# Fitting a nanobody to a mixed polar and nonpolar face of L-ectoine synthase

A surface that mixes charged side chains with exposed nonpolar ones poses a chemical problem: covering the nonpolar groups also strips water from their charged neighbours, which then need new partners. This site on L-ectoine synthase from Bordetella avium presented such a mixture to a nanobody of 118 residues.

Target sequence: MIVRNVKDVIGTPDEVRTDTWVSRRVLLKKDKMGFSFHETTIFPGTRTHIHYKNHLEAVWCIEGDGSIETIADGKRYDLGPGVVYALNEHDEHWLCGGKEPLRVICVFNPPLTGQEVHDADGVYALPQAETA

Starting nanobody: QWQLVESGGGLVQAGGSLRLSCTASGFTVSRYYVGWYRQTAGNEREWVAFIAFGGGTIYADSVKGRFTISRDNAKNTVYLQMNSLKPEDTAVYYCAALDLAEFGKLHWGQGTPVTVSS

The predicted pose of the binder on its target:
Amino acid sequence: MIVRNVKDVIGTPDEVRTDTWVSRRVLLKKDKMGFSFHETTIFPGTRTHIHYKNHLEAVWCIEGDGSIETIADGKRYDLGPGVVYALNEHDEHWLCGGKEPLRVICVFNPPLTGQEVHDADGVYALPQAETA
Amino acid sequence: QWQLVESGGGLVQAGGSLRLSCTASGFTVSRYYVGWYRQTAGNEREWVAFIAFGGGTIYADSVKGRFTISRDNAKNTVYLQMNSLKPEDTAVYYCAALDLAEFGKLHWGQGTPVTVSS
């Protein structure tokens, strides 16, 4: 049995921060659950390009607001507490933060190791900053 | 014990410029997602601009090309340079920082009023 507090992940290598989100990886491949389990905050106003080519993801929105825009058909869905979306076809999309920080719970199958970097997985593309 | 103190608001004529400052204490601005919201009378606060800890910036469509967010890490200060001001930019401007230890809670400054006269 594993019992962890997400507060103990803050400031450790299992907390991954980018310019658009922060993810706290509370269960990983090493935990042998067959999936990984994360808490993620999406920052207000952001747009993040995502294409998880090697993983399926399900996301449960628990607090805040945002949207998801699918690239294949251009559809947009509002996100907020209680909304679940699943990338069951490795769906390429934009994940957009709203007015308030969007707090979500993420499940990945197969699990992440926590060492994934920018490769063919399309873990993310940071939104291009508006350059002066 | 996070504090955000805004300054630089005031009255300006349309087409003019202002620079807002947000000086932080209790945390280092370069380590967090920090930016500006504004609130017009009778409306909810809306985000205006953010600067991420990696230096990336984003802007609301209504201010893109006119406003520039920047920071001075030595002064622990975030700036909003507002050019080509319009009467619709009239609002109270709030500095905000995302507290990651509070599961993404925004901390707010007191606000600085900006009035753009025609």

All structures and outcomes here were computed rather than measured, and real binding may differ. Residues are numbered sequentially along each chain, not by an antibody scheme.

In the starting model, binder Tyr33 in CDR1 and Leu98 and Leu100 in CDR3 surrounded target Phe43, while CDR2 lay along target Arg17, Thr18 and Asp19. Each trial altered the best design so far, called the parent sequence, and was compared with it.

## The nonpolar patch and its borders

Trial 1 introduced p.Phe53Leu/p.Gly104Glu/p.Leu106Phe, and predicted binding moved downward. In CDR2, Leu53 kept contact with target Arg17 but lost Thr18. In CDR3, Phe106 reached target Pro44 as well as Pro101. Binder Glu104, replacing a glycine that hardly engaged, formed salt bridges with target Arg24 and Arg103 and a hydrogen bond to Thr41, but also sat near target Glu39. Repulsion and the cost of burying a charge may have outweighed those bonds, although the glutamate was not tested alone. The changes were discarded.

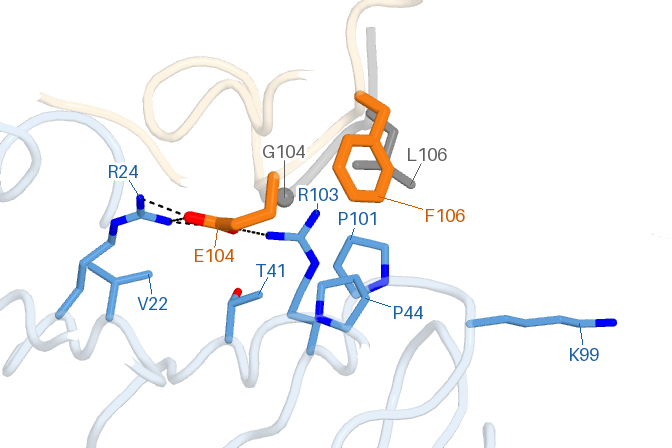
Changes p.Gly104Glu/p.Leu106Phe, with old side chains in gray, new ones in orange, and target residues including Arg24, Thr41, Pro101 and Arg103 in blue. Each close-up shows one of several predicted models, with close polar atoms joined by dashes; a bond that most other predictions lack is treated as absent in the text.

With p.Tyr33Leu/p.Leu98Met/p.Leu106Phe in trial 2, the binder was expected to hold the target much as before. Binder Leu33 still touched target Phe43 but lost the tyrosine's contacts with Pro44 and Thr46, while binder Met98 and Phe106 kept their predecessors' partners. Framework bonds to target Lys99 disappeared, perhaps offset by gains such as a backbone hydrogen bond from binder Gly56 to target Asp19. The parent sequence stayed.

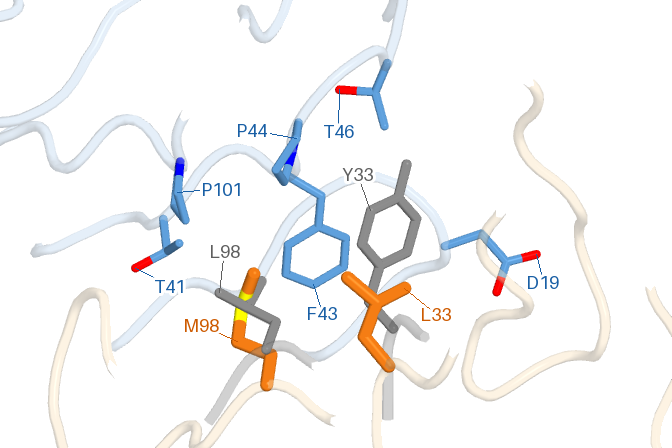
Changes p.Tyr33Leu/p.Leu98Met with target Phe43, Pro44, Thr46 and Pro101.

## CDR2 and CDR3 at the charged rim

The p.Gly56Asn/p.Thr57Lys/p.Phe103Gln variant of trial 3 was predicted to bind better. In CDR2, Asn56 rested against target Asp19 and hydrogen-bonded to it, where glycine had only grazed it. Binder position 57 had no stable partner before or after. In CDR3, Gln103 kept contact with target Arg103 but gave up Val6, Lys7 and Glu39. Offering an amide to a carboxylate may have helped, as may removing a ring from charged surroundings. All three changes were carried forward.

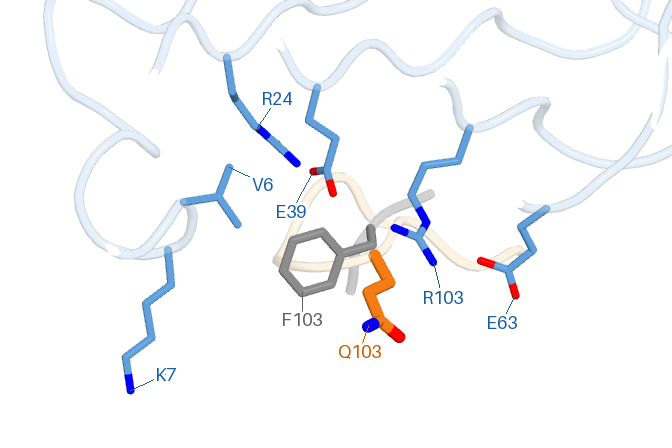
Change p.Phe103Gln with target Val6, Lys7, Glu39 and Arg103.

In trial 4, p.Tyr33Phe/p.Phe53Met/p.Gln103Leu left modelled binding about as it was. Binder Phe33 preserved the ring's contacts but lacked the hydroxyl that had bonded to the backbone of target Pro44. Binder Met53 left target Arg17, Thr18 and Asp19 for Phe43, and binder Leu103 reached target Val6 and Lys7 while its backbone bonded to target Arg103. Gains and losses may have cancelled, and nothing was retained.

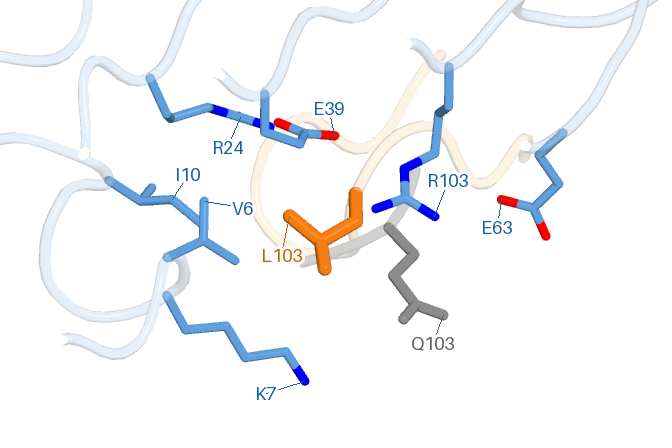
Change p.Gln103Leu with target Val6, Lys7 and Arg103.

The predicted outcome of p.Gly54Ser/p.Ala101Asp/p.Gln103Gly in trial 5 was a gain in binding. In CDR2, Ser54 kept the backbone hydrogen bond to target Asp19 and added one through its hydroxyl. In CDR3, Asp101 replaced a largely idle alanine and formed a salt bridge with target Arg17, while binder Gly103 nearly let go of target Arg103. Short polar side chains matched to nearby charges plausibly explained the gain, though none was isolated. This design became the parent sequence.

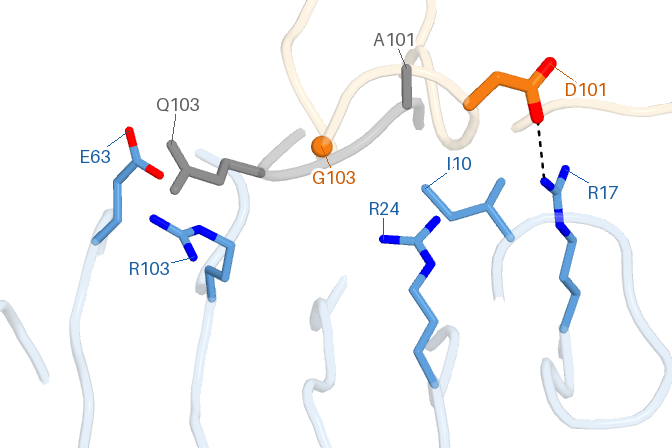
Changes p.Ala101Asp/p.Gln103Gly with target Arg17, Arg24 and Arg103.

## CDR1 and the flanking loops

Following p.Tyr33Phe/p.Phe53Met/p.Lys57Thr/p.Leu106Phe in trial 6, the target was expected to be bound about as well as by the parent sequence. Binder Phe33 again covered target Phe43, Pro44 and Thr46. Binder Met53 exchanged target Thr18 and a backbone bond to Asp19 for contact with Phe43, binder Phe106 added target Pro44, and binder Thr57 found no partner. The added nonpolar contact brought no evident advantage, and the set was dropped.

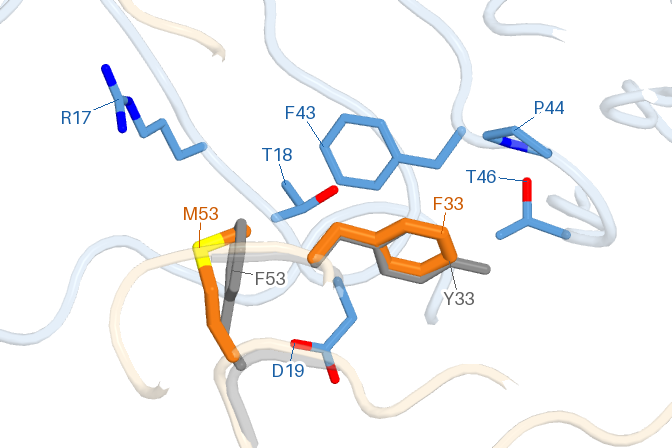
Changes p.Tyr33Phe/p.Phe53Met with target Arg17, Thr18, Phe43 and Pro44.

Trial 7 introduced p.Tyr33Phe/p.Val34Thr/p.Gly103Leu, and predicted binding moved in neither direction. Binder Phe33 packed as tyrosine had, and its CDR1 neighbour at position 34 had no lasting target contact as either valine or threonine. Binder Leu103 reached target Val6, Lys7 and Arg103, but binder Leu100 slipped off target Val22, possibly an even exchange. The parent sequence was kept.

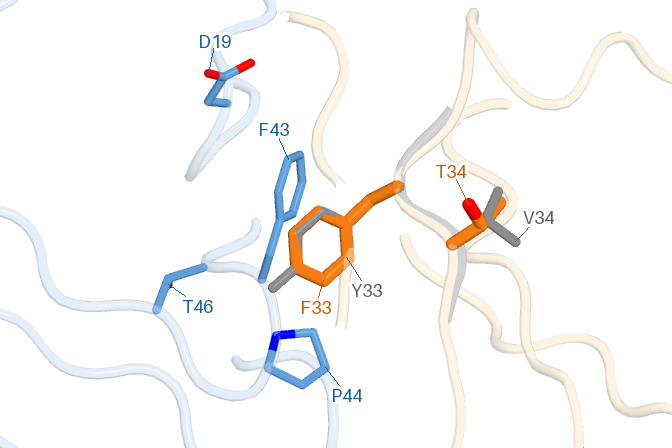
Changes p.Tyr33Phe/p.Val34Thr with target Phe43, Pro44 and Thr46.

With p.Tyr33Phe/p.Val34Thr/p.Lys57Thr/p.Leu106Phe in trial 8, the binder was predicted to bind much as before. The CDR1 pair behaved as in trial 7, binder Thr57 only brushed target Gln128, and binder Phe106 again spanned target Pro44 and Pro101. Binder Asn56 gained a bond to the backbone of target Glu130, while binder Ile58 lost target Thr46. The larger side chain at binder position 106 seemed to offer little, and these changes were set aside.

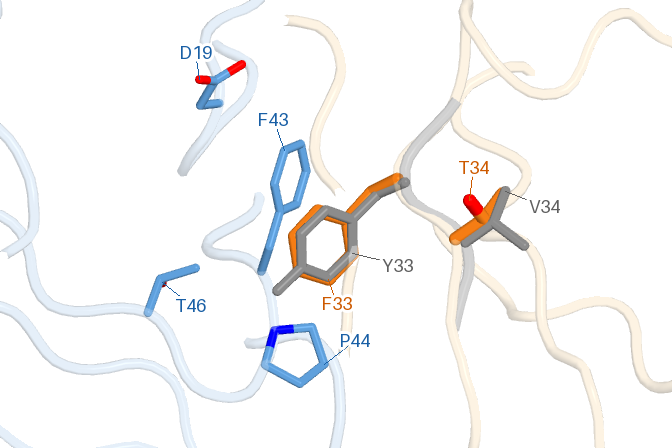
Changes p.Tyr33Phe/p.Val34Thr with target Asp19, Phe43, Pro44 and Thr46.

## The target's tail and helix

The p.Tyr33Phe/p.Lys57Arg/p.Gly103Leu variant of trial 9 was computed to bind about equally well. Where binder Lys57 had skimmed target Thr131, arginine formed a salt bridge and a backbone hydrogen bond with target Glu130, which binder Tyr59 also engaged. Binder Phe33 kept the ring contacts, and binder Leu103 met target Val6 and Arg103. Chain ends are often mobile, which may explain why bonds to the target's tail earned so little. The variant was not adopted.

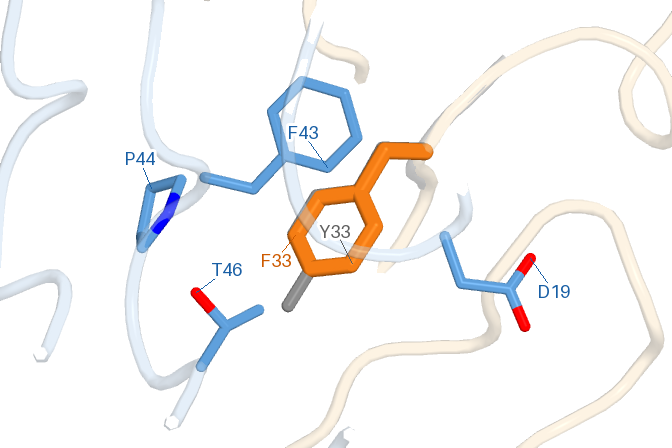
Change p.Tyr33Phe with target Phe43, Pro44 and Thr46.

In trial 10, p.Val34Thr/p.Lys57Arg/p.Gly103Leu left predicted binding essentially unchanged. Binder Leu103 touched only Val6 in the target's helix, and neither Thr34 nor Arg57 of the binder held a stable contact. The arginine's earlier salt bridge therefore looked unreliable, and the parent sequence stood.

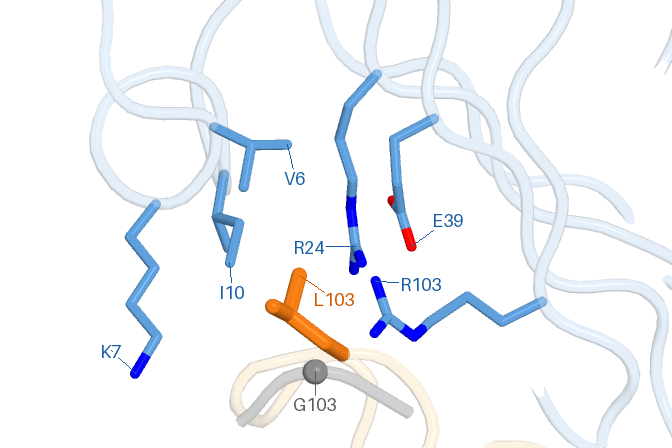
Change p.Gly103Leu with target Val6, Lys7 and Arg103.

## Around target Arg17, Asp19 and Phe43

The modelled outcome of p.Phe53His/p.Tyr59Leu/p.Leu100Gln in trial 11 was no real change in binding. In CDR2, His53 largely withdrew from target Arg17 through Asp19, and Leu59 met target Gln128 where tyrosine had met Ala132. In CDR3, Gln100 traded packing against target Arg17, Val22 and Phe43 for a hydrogen bond to Arg17, keeping its backbone bond to Arg24. Binder Asp101 lost its salt bridge. New contacts by binder Asn56 and Ile58 may have compensated, but nothing was carried forward.

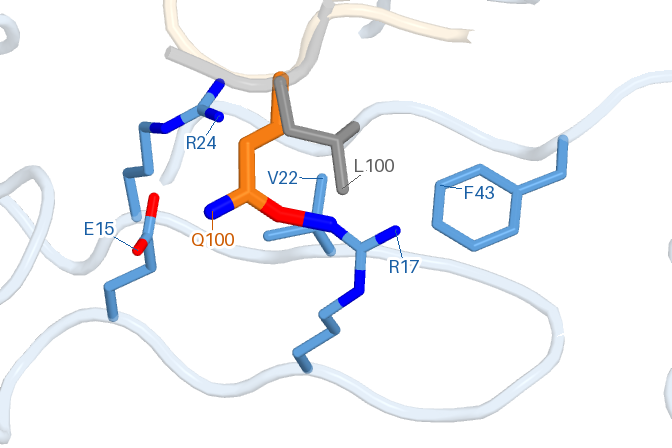
Change p.Leu100Gln with target Arg17, Val22, Arg24 and Phe43.

Following p.Tyr32His/p.Tyr33Phe/p.Lys57Thr in trial 12, predicted binding roughly matched that of the parent sequence. Binder positions 32 and 57 lost only glancing contacts, with target Arg17 and Thr131 respectively, and binder Phe33 kept the ring's packing. The result again suggested that the hydroxyl of binder Tyr33 was dispensable. The parent sequence remained.

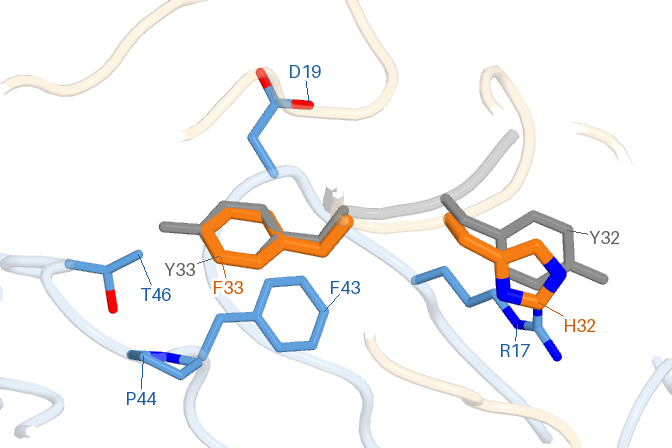
Changes p.Tyr32His/p.Tyr33Phe with target Arg17, Phe43 and Pro44.

Trial 13 introduced p.Tyr32His/p.Tyr33Phe/p.Gly104Ala, and computed binding stayed about level. The CDR1 pair behaved as in trial 12. Binder Ala104 settled against target Thr41, where glycine had merely grazed Pro101, while binder Leu100 lost target Val22. A methyl group apparently fitted here without giving this combination an edge, and the changes were not kept.

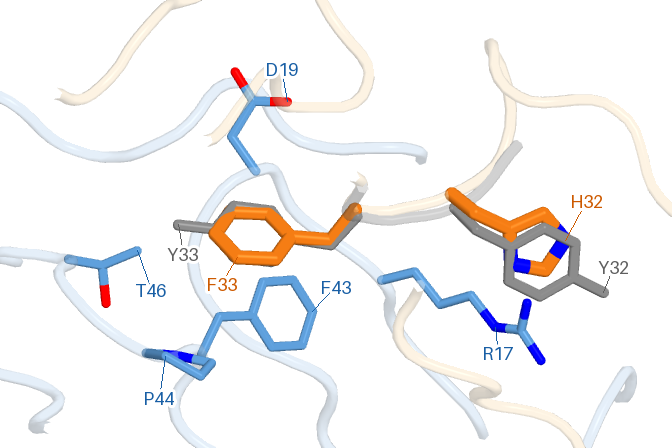
Changes p.Tyr32His/p.Tyr33Phe with target Arg17, Phe43, Pro44 and Thr46.

With p.Phe53Asn/p.Ser54Arg/p.Asp101Phe in trial 14, predicted binding was probably weaker. Binder Asn53 scarcely reached the target. Binder Arg54 lay against target Asp19 but, despite its opposite charge, formed no salt bridge and lost the serine's hydrogen bonds. Binder Phe101 touched target Ile10 in place of the salt bridge to Arg17. Losing these polar pairings together was a plausible cause, and the parent sequence was retained.

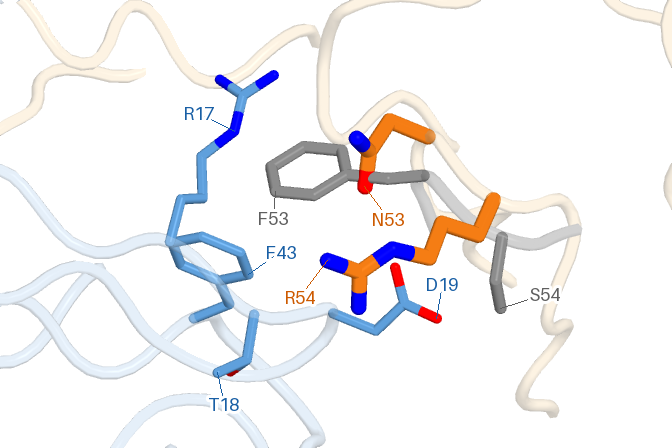
Changes p.Phe53Asn/p.Ser54Arg with target Arg17, Thr18 and Asp19.

The p.Tyr33Phe/p.Phe53Met/p.Gly103Leu/p.Gly104Ala variant of trial 15 was predicted to bind better. Binder Phe33 kept the ring contacts, while binder Met53 retained only target Thr18. In CDR3, Leu103 met target Lys7 and Ala104 met target Thr41, and new backbone hydrogen bonds joined binder Leu100 to target Arg17 and binder Glu102 to target Arg24. Each change had already appeared in a neutral trial, so the benefit seemed to belong to the combination. Replacing adjacent glycines may have steadied CDR3 in a shape suited to those bonds. All four changes were kept.

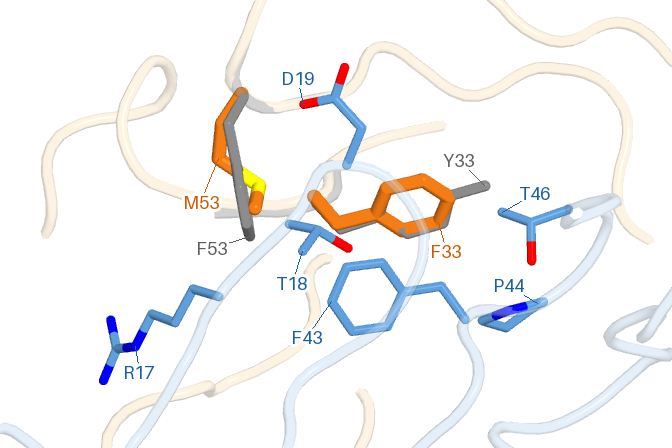
Changes p.Tyr33Phe/p.Phe53Met with target Thr18, Phe43, Pro44 and Thr46.

## The whole interface

The best design combined the changes of trials 3, 5 and 15. It was predicted to bind far better than the starting nanobody, with a confidently modelled interface.

Final nanobody: QWQLVESGGGLVQAGGSLRLSCTASGFTVSRYFVGWYRQTAGNEREWVAFIAMSGNKIYADSVKGRFTISRDNAKNTVYLQMNSLKPEDTAVYYCAALDLDELAKLHWGQGTPVTVSS

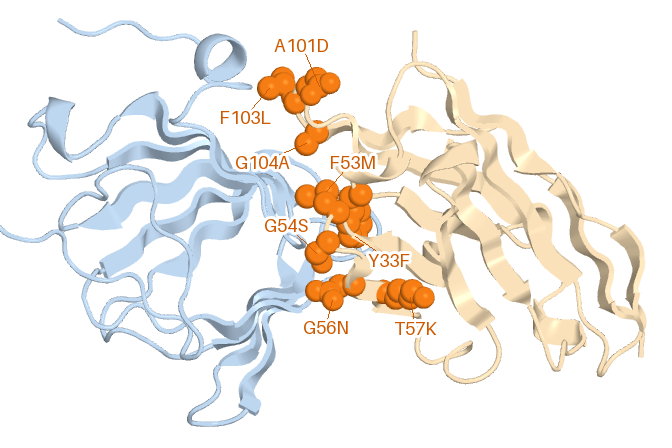
The final complex, with the target in pale blue, the binder in pale orange, and side chains that differ from the start as orange spheres.

The predictions favored a nonpolar centre, with the binder's ring at position 33 and leucines at 98, 100 and 106 covering the patch formed by target Phe43, Pro44 and Pro101, though substitutes were tolerated. Binder Trp47, Phe50 and Ile58 extended that cover along target Pro44 to Thr46, and framework Tyr37 and Glu44 held target Lys99.

At the rim, they favored designs with short polar partners: binder Ser54 and Asn56 for target Asp19, and binder Asp101 and the CDR3 backbone for target Arg17 and Arg24. Binder Phe33, Met53, Leu103 and Ala104 were favored as a group. Extra bulk at binder position 106 and bonds to the target's tail brought no evident reward. On the evidence of combined changes, the features to avoid were an acid at binder position 104, close to target Glu39, and probably bulky replacements for binder Ser54 and Asp101.